The surface in question belongs to a tail fiber assembly protein from Gammaproteobacteria. It is built from short helices and strands, and it mixes aromatic rings, a proline and a leucine with charged side chains. Covering it is a helical minibinder of 92 residues. Every structure and every shift in binding here comes from a computer prediction, not from a measurement.

The target: MTNYNYSAAENKFYPTFLRSEYERSGSWPADCIDIPDAEFTEFTGMPPDGKVRSAGIDGLPMWGDAPTPTYAESVATADAQKQQLIEQANAYMNSKQWPGKAAMGRLTDSEKTKYNAWLDYLDALEAVDTTSAPDINWPTPPVV

The starting binder: SERERKLEQIMTLLLFVMSELDRREKREFRKKLKKVVGDESDEFDELLDEFEEALRERGYERYKRRFARIFERNPEKAYKVLKEAVREEPRR

The two are predicted to dock like this:
Amino acid sequence: MTNYNYSAAENKFYPTFLRSEYERSGSWPADCIDIPDAEFTEFTGMPPDGKVRSAGIDGLPMWGDAPTPTYAESVATADAQKQQLIEQANAYMNSKQWPGKAAMGRLTDSEKTKYNAWLDYLDALEAVDTTSAPDINWPTPPVV
Amino acid sequence: SERERKLEQIMTLLLFVMSELDRREKREFRKKLKKVVGDESDEFDELLDEFEEALRERGYERYKRRFARIFERNPEKAYKVLKEAVREEPRR
């Protein structure tokens, strides 16, 4: 007995040990088949680039081509990316204590150069217009 | 043993929840399970974050013992919360 069943009609997995409970409520798909745990792991993991899980004609899961994102989805993805990059830049600069060192006059000349490069990167990130998704030129962070 | 079997079922359901439910549903499930784990809620949160990242890298088998330690104090309540989450699958 495997831990999972797959229904191609629903493109969904079902825990095998709950089958009787699903059957009592009439919600166990008639086309469910036992699948190896390795197949569940593969097809619920990160898809290959440009792919999503789809039902195969053999009744098994497969990797099919992902649909093109809508404009709204592309903007939301870009907004999330922008925020993540801003957070990472600030975390890095704070981990070096550069803001405090700058305030106390403790930055070396080398540290000033690096801090200015990261501040320029942060300014460039803030200027990114995510409404131009998906055609966004992301700035490149300074070399660490 | 029956205890080991229950914990295996719990881990099967947890893997299902973390793999198949959307972000909102995971957030609601997470709230309910934190009530069950009680004093270990902060550890549980951190472990779930690690587990979710490990799912992307297929490294989740190593988490079974860590979750078992958290759930063993009240496995029946953990099982009930997880089973309900799986059976109330979201609209997609």

The binder's first helix lies across target Tyr4, Pro15, Phe17 and Phe40, while its fifth reaches target Leu18, Glu21 and Tyr22. All changes are to the binder, and each step builds on the running best, initially this design.

## Step 1: E61R and K83L

We begin with E61R and K83L, and predicted binding hardly moves. Position 61, in helix 4, has no lasting target contact either way. In helix 5, Leu83 still touches target Leu18 but gives up lysine's salt bridge to Glu21, which appears dispensable here. The starting design stays.

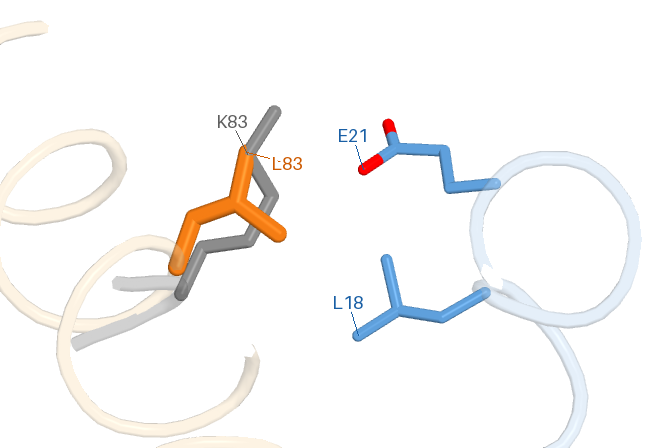
K83L beside target Leu18 and Glu21, with the old side chain gray, the new one orange and target residues blue. Dashes in these pictures mark polar contacts in a single prediction; the discussion ignores those that don't recur across predictions.

## Step 2: Q9V and R87I

Q9V with R87I is strongly disfavored by the calculation. Binder Gln9 normally rests on target Phe17, and Arg87 bonds to target Glu21 and Ser25. The shorter, nonpolar replacements cannot offer such reach or polar bonds, which may be why the variant has no reliable placement.

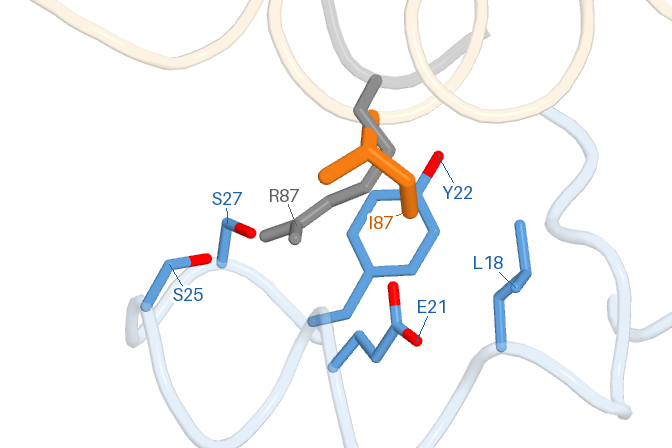
R87I near target Glu21, Tyr22 and Ser25.

## Step 3: R56Y and Y79R

With R56Y and Y79R, the design is predicted to bind far more weakly. The original residues meet target Met46 and Phe17, respectively. Trading a ring for a charge beside Phe17 is plausibly costly, but the docking becomes uncertain and neither change is isolated.

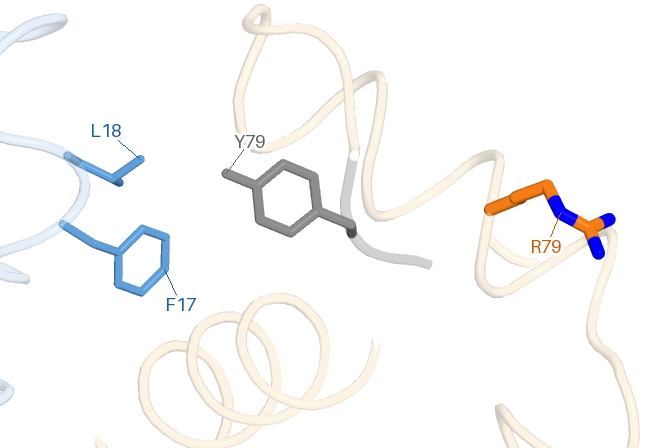
Y79R, overlaid on the earlier pose, near target Phe17 and Leu18.

## Step 4: L13Y and L55I

The calculation disfavors L13Y with L55I. Binder Leu13 nestles against target Pro15 and Phe17. With tyrosine, the binder sits differently: the ring meets target Tyr4, Tyr14, Pro15 and Phe40, and a hydrogen bond forms to the backbone of target Phe13. Position 55 loses its faint touch on target Gly45. Perhaps tyrosine is too large for the original seat.

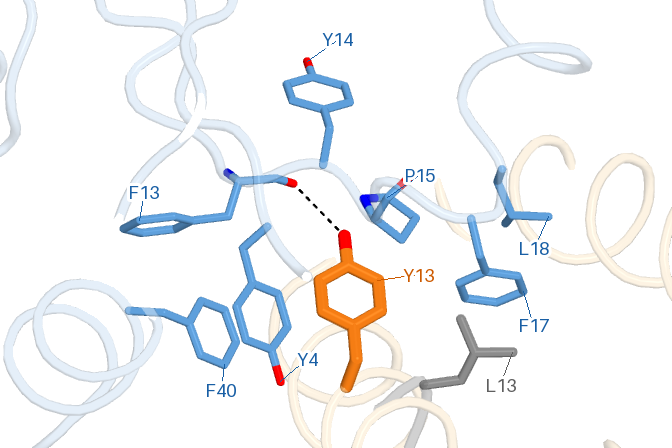
L13Y among target Tyr4, Phe13, Tyr14, Pro15, Phe17 and Phe40.

## Step 5: E20D and L55R

E20D and L55R bring a large drop in predicted binding. Aspartate shortens the side chain that pairs with target Arg53, and arginine adds bulk and charge near target Gly45. Either could hurt, and there is no trustworthy structure to tell us which.

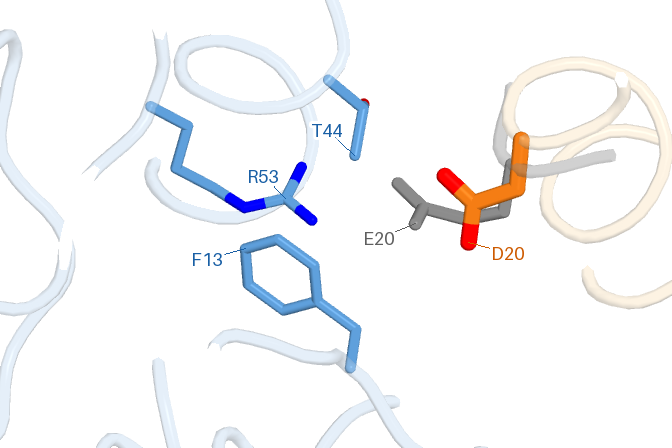
E20D, overlaid on the earlier pose, near target Phe13, Thr44 and Arg53.

## Step 6: L13Y and L15A

Pair L13Y with L15A, and the calculation is heavily against it. Besides putting a large ring at 13, this trims the leucine that leans on target Phe40. That may compound the difficulty, since now the binder finds no convincing orientation.

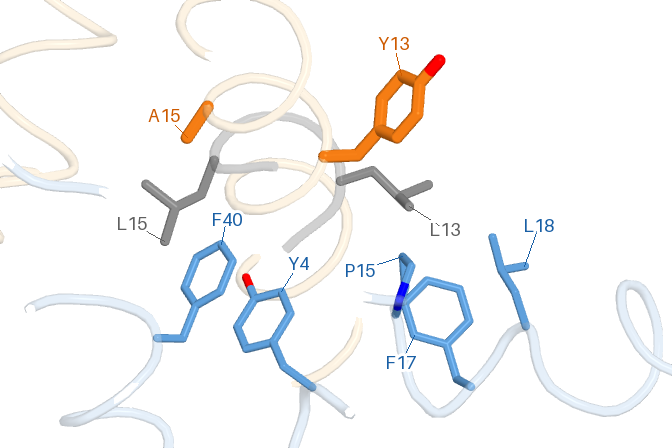
L13Y and L15A, overlaid on the earlier pose, near target Pro15, Phe17 and Phe40.

## Step 7: L13N and K83Y

The variant with L13N and K83Y is predicted to bind much more weakly. Its position on the target is unresolved. Asparagine is roughly leucine's size but polar, probably a poor match for target Pro15 and Phe17, while Tyr83 removes the charge facing target Glu21.

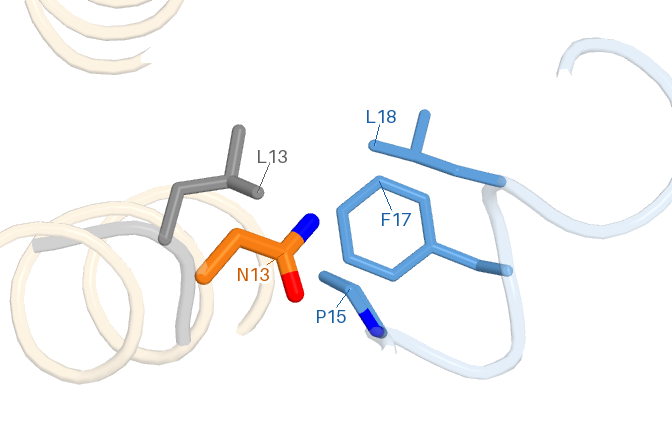
L13N, overlaid on the earlier pose, near target Pro15, Phe17 and Leu18.

## Step 8: L15F and F16H

L15F and F16H together are sharply disfavored in the calculation. Binder Phe16 ordinarily fits among target Tyr4, Phe13, Pro15 and Phe40. Smaller, more polar histidine may fill that hollow poorly, and a ring at 15 may crowd target Phe40. No dependable complex emerges.

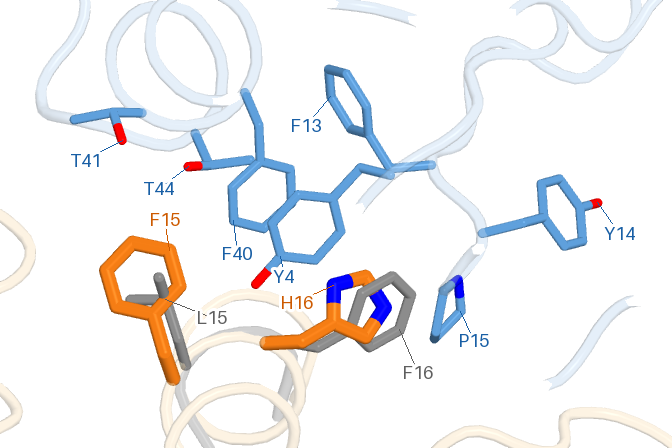
L15F and F16H, overlaid on the earlier pose, near target Tyr4, Phe13, Pro15 and Phe40.

## Step 9: T12I and R23Y

With T12I and R23Y, the design is predicted to bind more tightly. In helix 1, Ile12 keeps threonine's contacts with target Tyr4 and Phe17, including the backbone hydrogen bond to Tyr4, and also reaches Asn3. A nonpolar branch plausibly suits those rings better than a hydroxyl. In helix 2, Tyr23 meets target Gln84 and Gln88, where arginine had no stable partner. We cannot divide the credit, and both changes enter the running best.

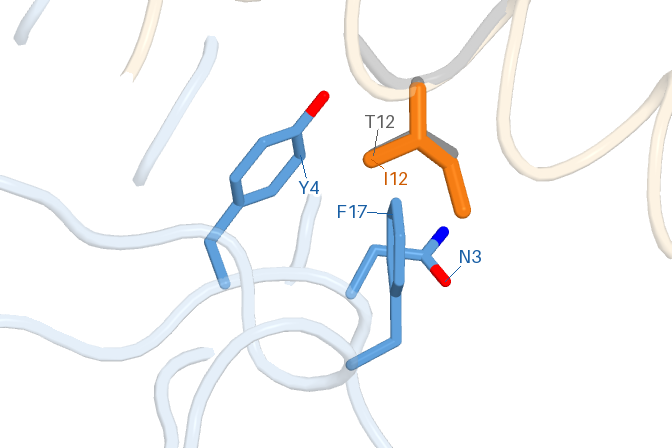
T12I beside target Asn3, Tyr4 and Phe17, with the old binder overlaid on the new pose.

## Step 10: R58V and R87W

R58V with R87W weakens predicted binding. In a binder loop, Val58 loses arginine's contact with target Thr41 and its salt bridge to Glu42. Trp87 lies against target Glu21 and Tyr22 but forfeits the polar bonds to Glu21 and Ser25. Bulk apparently does not make up for the missing charges.

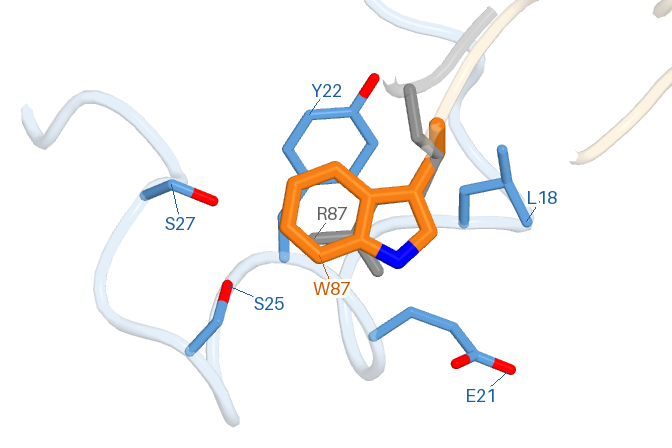
R87W beside target Glu21, Tyr22 and Ser25.

## Step 11: I12F and A54L

Next come I12F and A54L, which the calculation strongly disfavors. Binder Ala54, in helix 3, has no regular target partner, so suspicion falls on a ring too big for the space beside target Tyr4 and Phe17. The placement is unreliable, though, and Leu54 could disturb the binder's own fold.

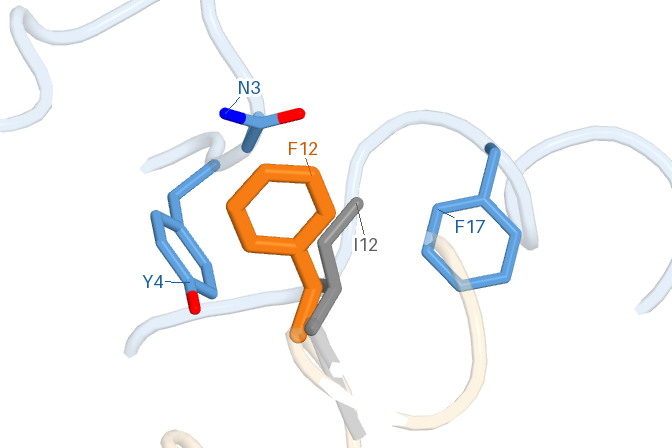
I12F near target Asn3, Tyr4 and Phe17.

## Step 12: D22S and K83L

Combining D22S with K83L gives a design predicted to bind more weakly. Loop position 22 stays off the interface, and Leu83 again keeps target Leu18 but loses Glu21. Binder Tyr23 also lets go of target Gln84, and binder Arg87 of target Ser25. Since K83L is tolerated in step 1, the difference may lie in its partner change or the new background.

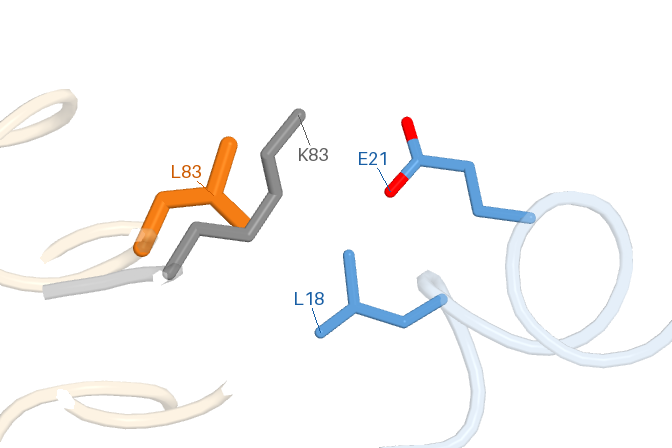
K83L beside target Leu18 and Glu21.

## Step 13: Q9Y and L13F

Predicted binding falls steeply with Q9Y and L13F. Both original residues touch target Phe17 from neighboring turns of helix 1. Rings at both places may overcrowd it, although the modelled arrangement is too uncertain to show that.

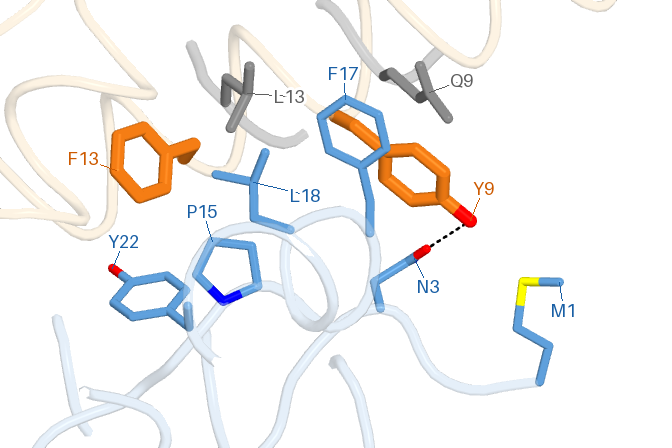
Q9Y and L13F near target Asn3, Pro15, Phe17 and Leu18.

## Step 14: L13K and R91Y

L13K with R91Y is heavily disfavored by the calculation. No clear binding mode remains. Binder Arg91 only grazes target Lys12, so the likelier cost is placing lysine's charge against nonpolar target Pro15 and Phe17.

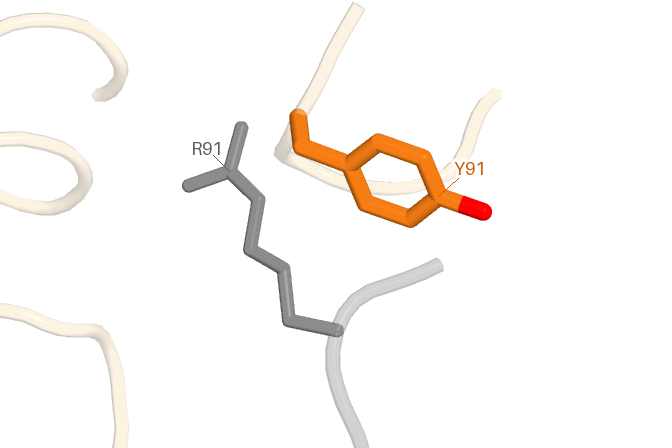
R91Y, overlaid on the earlier pose, with no target residue close enough to draw.

## Step 15: L13Q and Y23F

For L13Q and Y23F, the prediction is much weaker binding. The binder has no settled position. Y23F removes just a hydroxyl near target Gln84 and Gln88, whereas L13Q brings an amide to a hydrophobic contact, making it the stronger suspect.

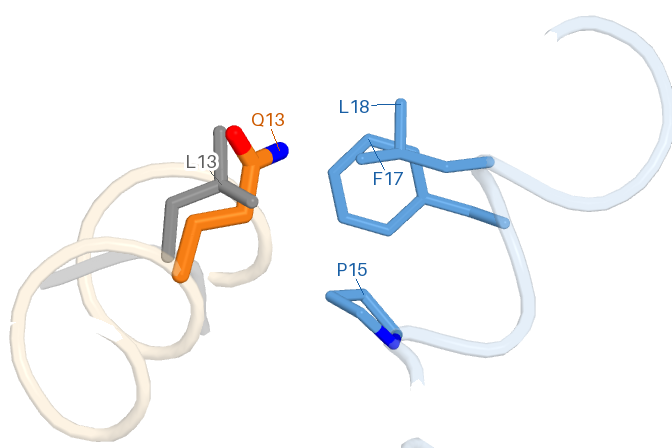
L13Q, overlaid on the earlier pose, near target Pro15, Phe17 and Leu18.

## Step 16: Y23R and R58W

The calculation disfavors Y23R with R58W by a wide margin. Gone are the ring facing target Gln84 and Gln88 and the charge facing target Glu42. The starting design docks with Arg23, so this variant's failure to dock reliably hints at Trp58.

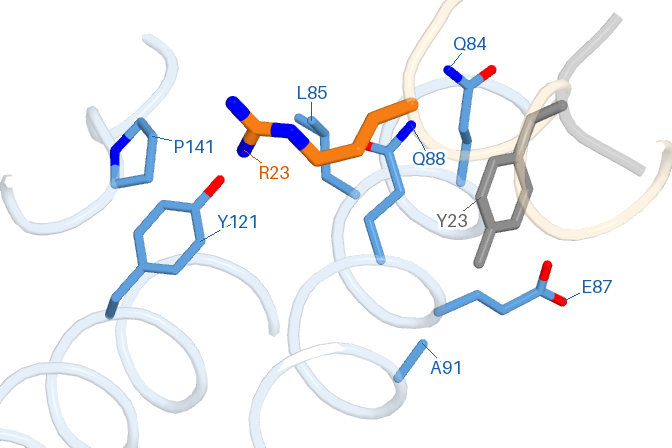
Y23R, overlaid on the earlier pose, near target Gln84, Glu87 and Gln88.

## Step 17: L15R and P90M

L15R with P90M is favored by the calculation. Arg15 keeps leucine's contact with target Phe40 and adds Tyr4, a salt bridge to Asp37 and a hydrogen bond to Thr41. Its hydrocarbon stem and charged tip seem well matched to this mixed surface. In helix 5, where proline merely brushes target Lys12, flexible Met90 settles against target Tyr14, Tyr22 and Trp28.

Elsewhere, binder Arg56 and Arg58 gain hydrogen bonds to the target backbone, while binder Phe16 slips away from target Tyr4 and Phe40. Either change could drive the gain, and both join the running best.

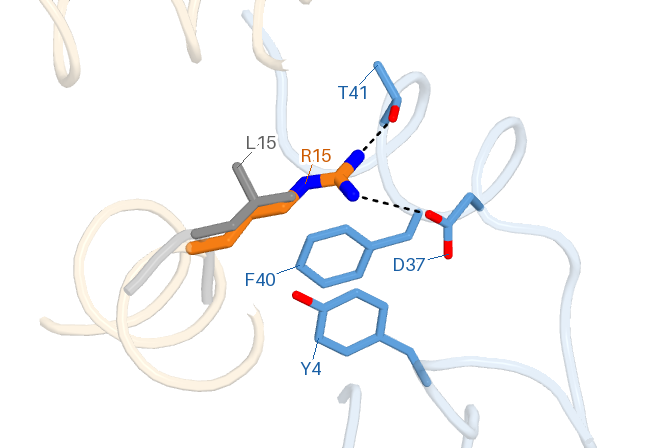
L15R beside target Tyr4, Asp37, Phe40 and Thr41.

## Step 18: E20T and Y79F

E20T and Y79F leave predicted binding about level. Thr20 exchanges the salt bridge with target Arg53 for contact with Phe40, and Phe79 meets target Phe17 without needing a hydroxyl. Binder Phe16 regains its lost contacts, but the newly gained backbone hydrogen bonds disappear. These effects may cancel, and neither change is kept.

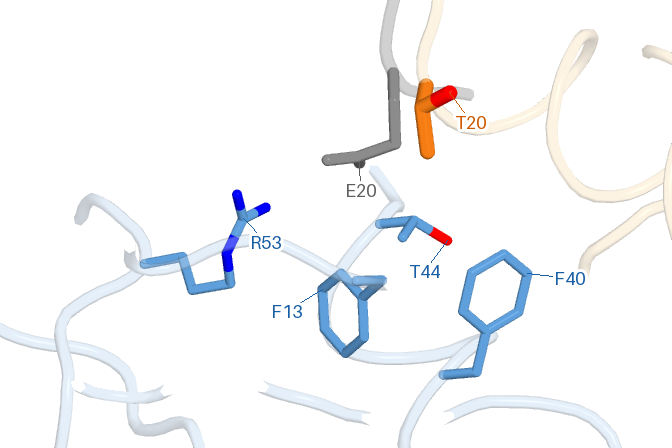
E20T near target Phe13, Phe40, Thr44 and Arg53.

## What this target wants

The best design carries T12I, L15R, R23Y and P90M. Its interface is confidently modelled, and it is predicted to bind far more tightly than the start.

Its sequence: SERERKLEQIMILLRFVMSELDYREKREFRKKLKKVVGDESDEFDELLDEFEEALRERGYERYKRRFARIFERNPEKAYKVLKEAVREEMRR

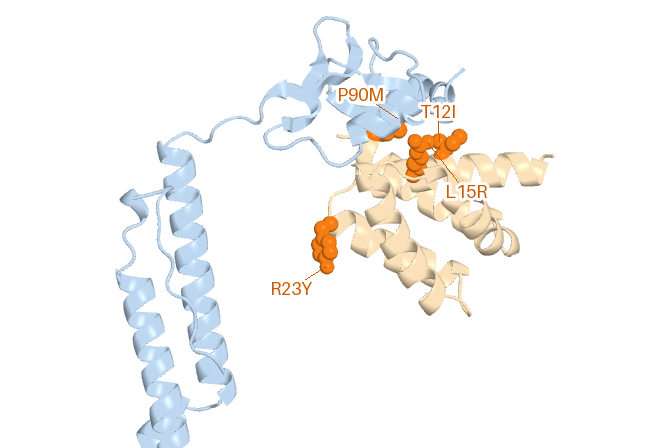
The final complex, with the target pale blue, the binder pale orange and side chains that differ from the start as orange spheres.

Because changes come in pairs, lessons about single positions are inferences. The predictions favor a closely fitted hydrophobic face on binder helix 1: Ile12, Leu13 and Phe16 against target Tyr4, Phe13, Pro15 and Phe17. Helix 5 supports it with a ring at 79 and methionine at 90. Binder Tyr23 is less certain, as its contacts are absent from the final interface.

Around that core, the predictions favor long, positive side chains: binder Arg15, Arg58 and Lys83 facing target Asp37, Glu42 and Glu21, with binder Arg87 beside target Tyr22. Yet not every salt bridge looks essential, since binder Glu20 can give way to threonine.

What the predictions discourage is crowding the core or making it polar. Every variant with an aromatic, polar or charged residue at binder position 13 fares worse, as do those with phenylalanine at 12, histidine at 16, or a replacement for arginine at 58 or 87.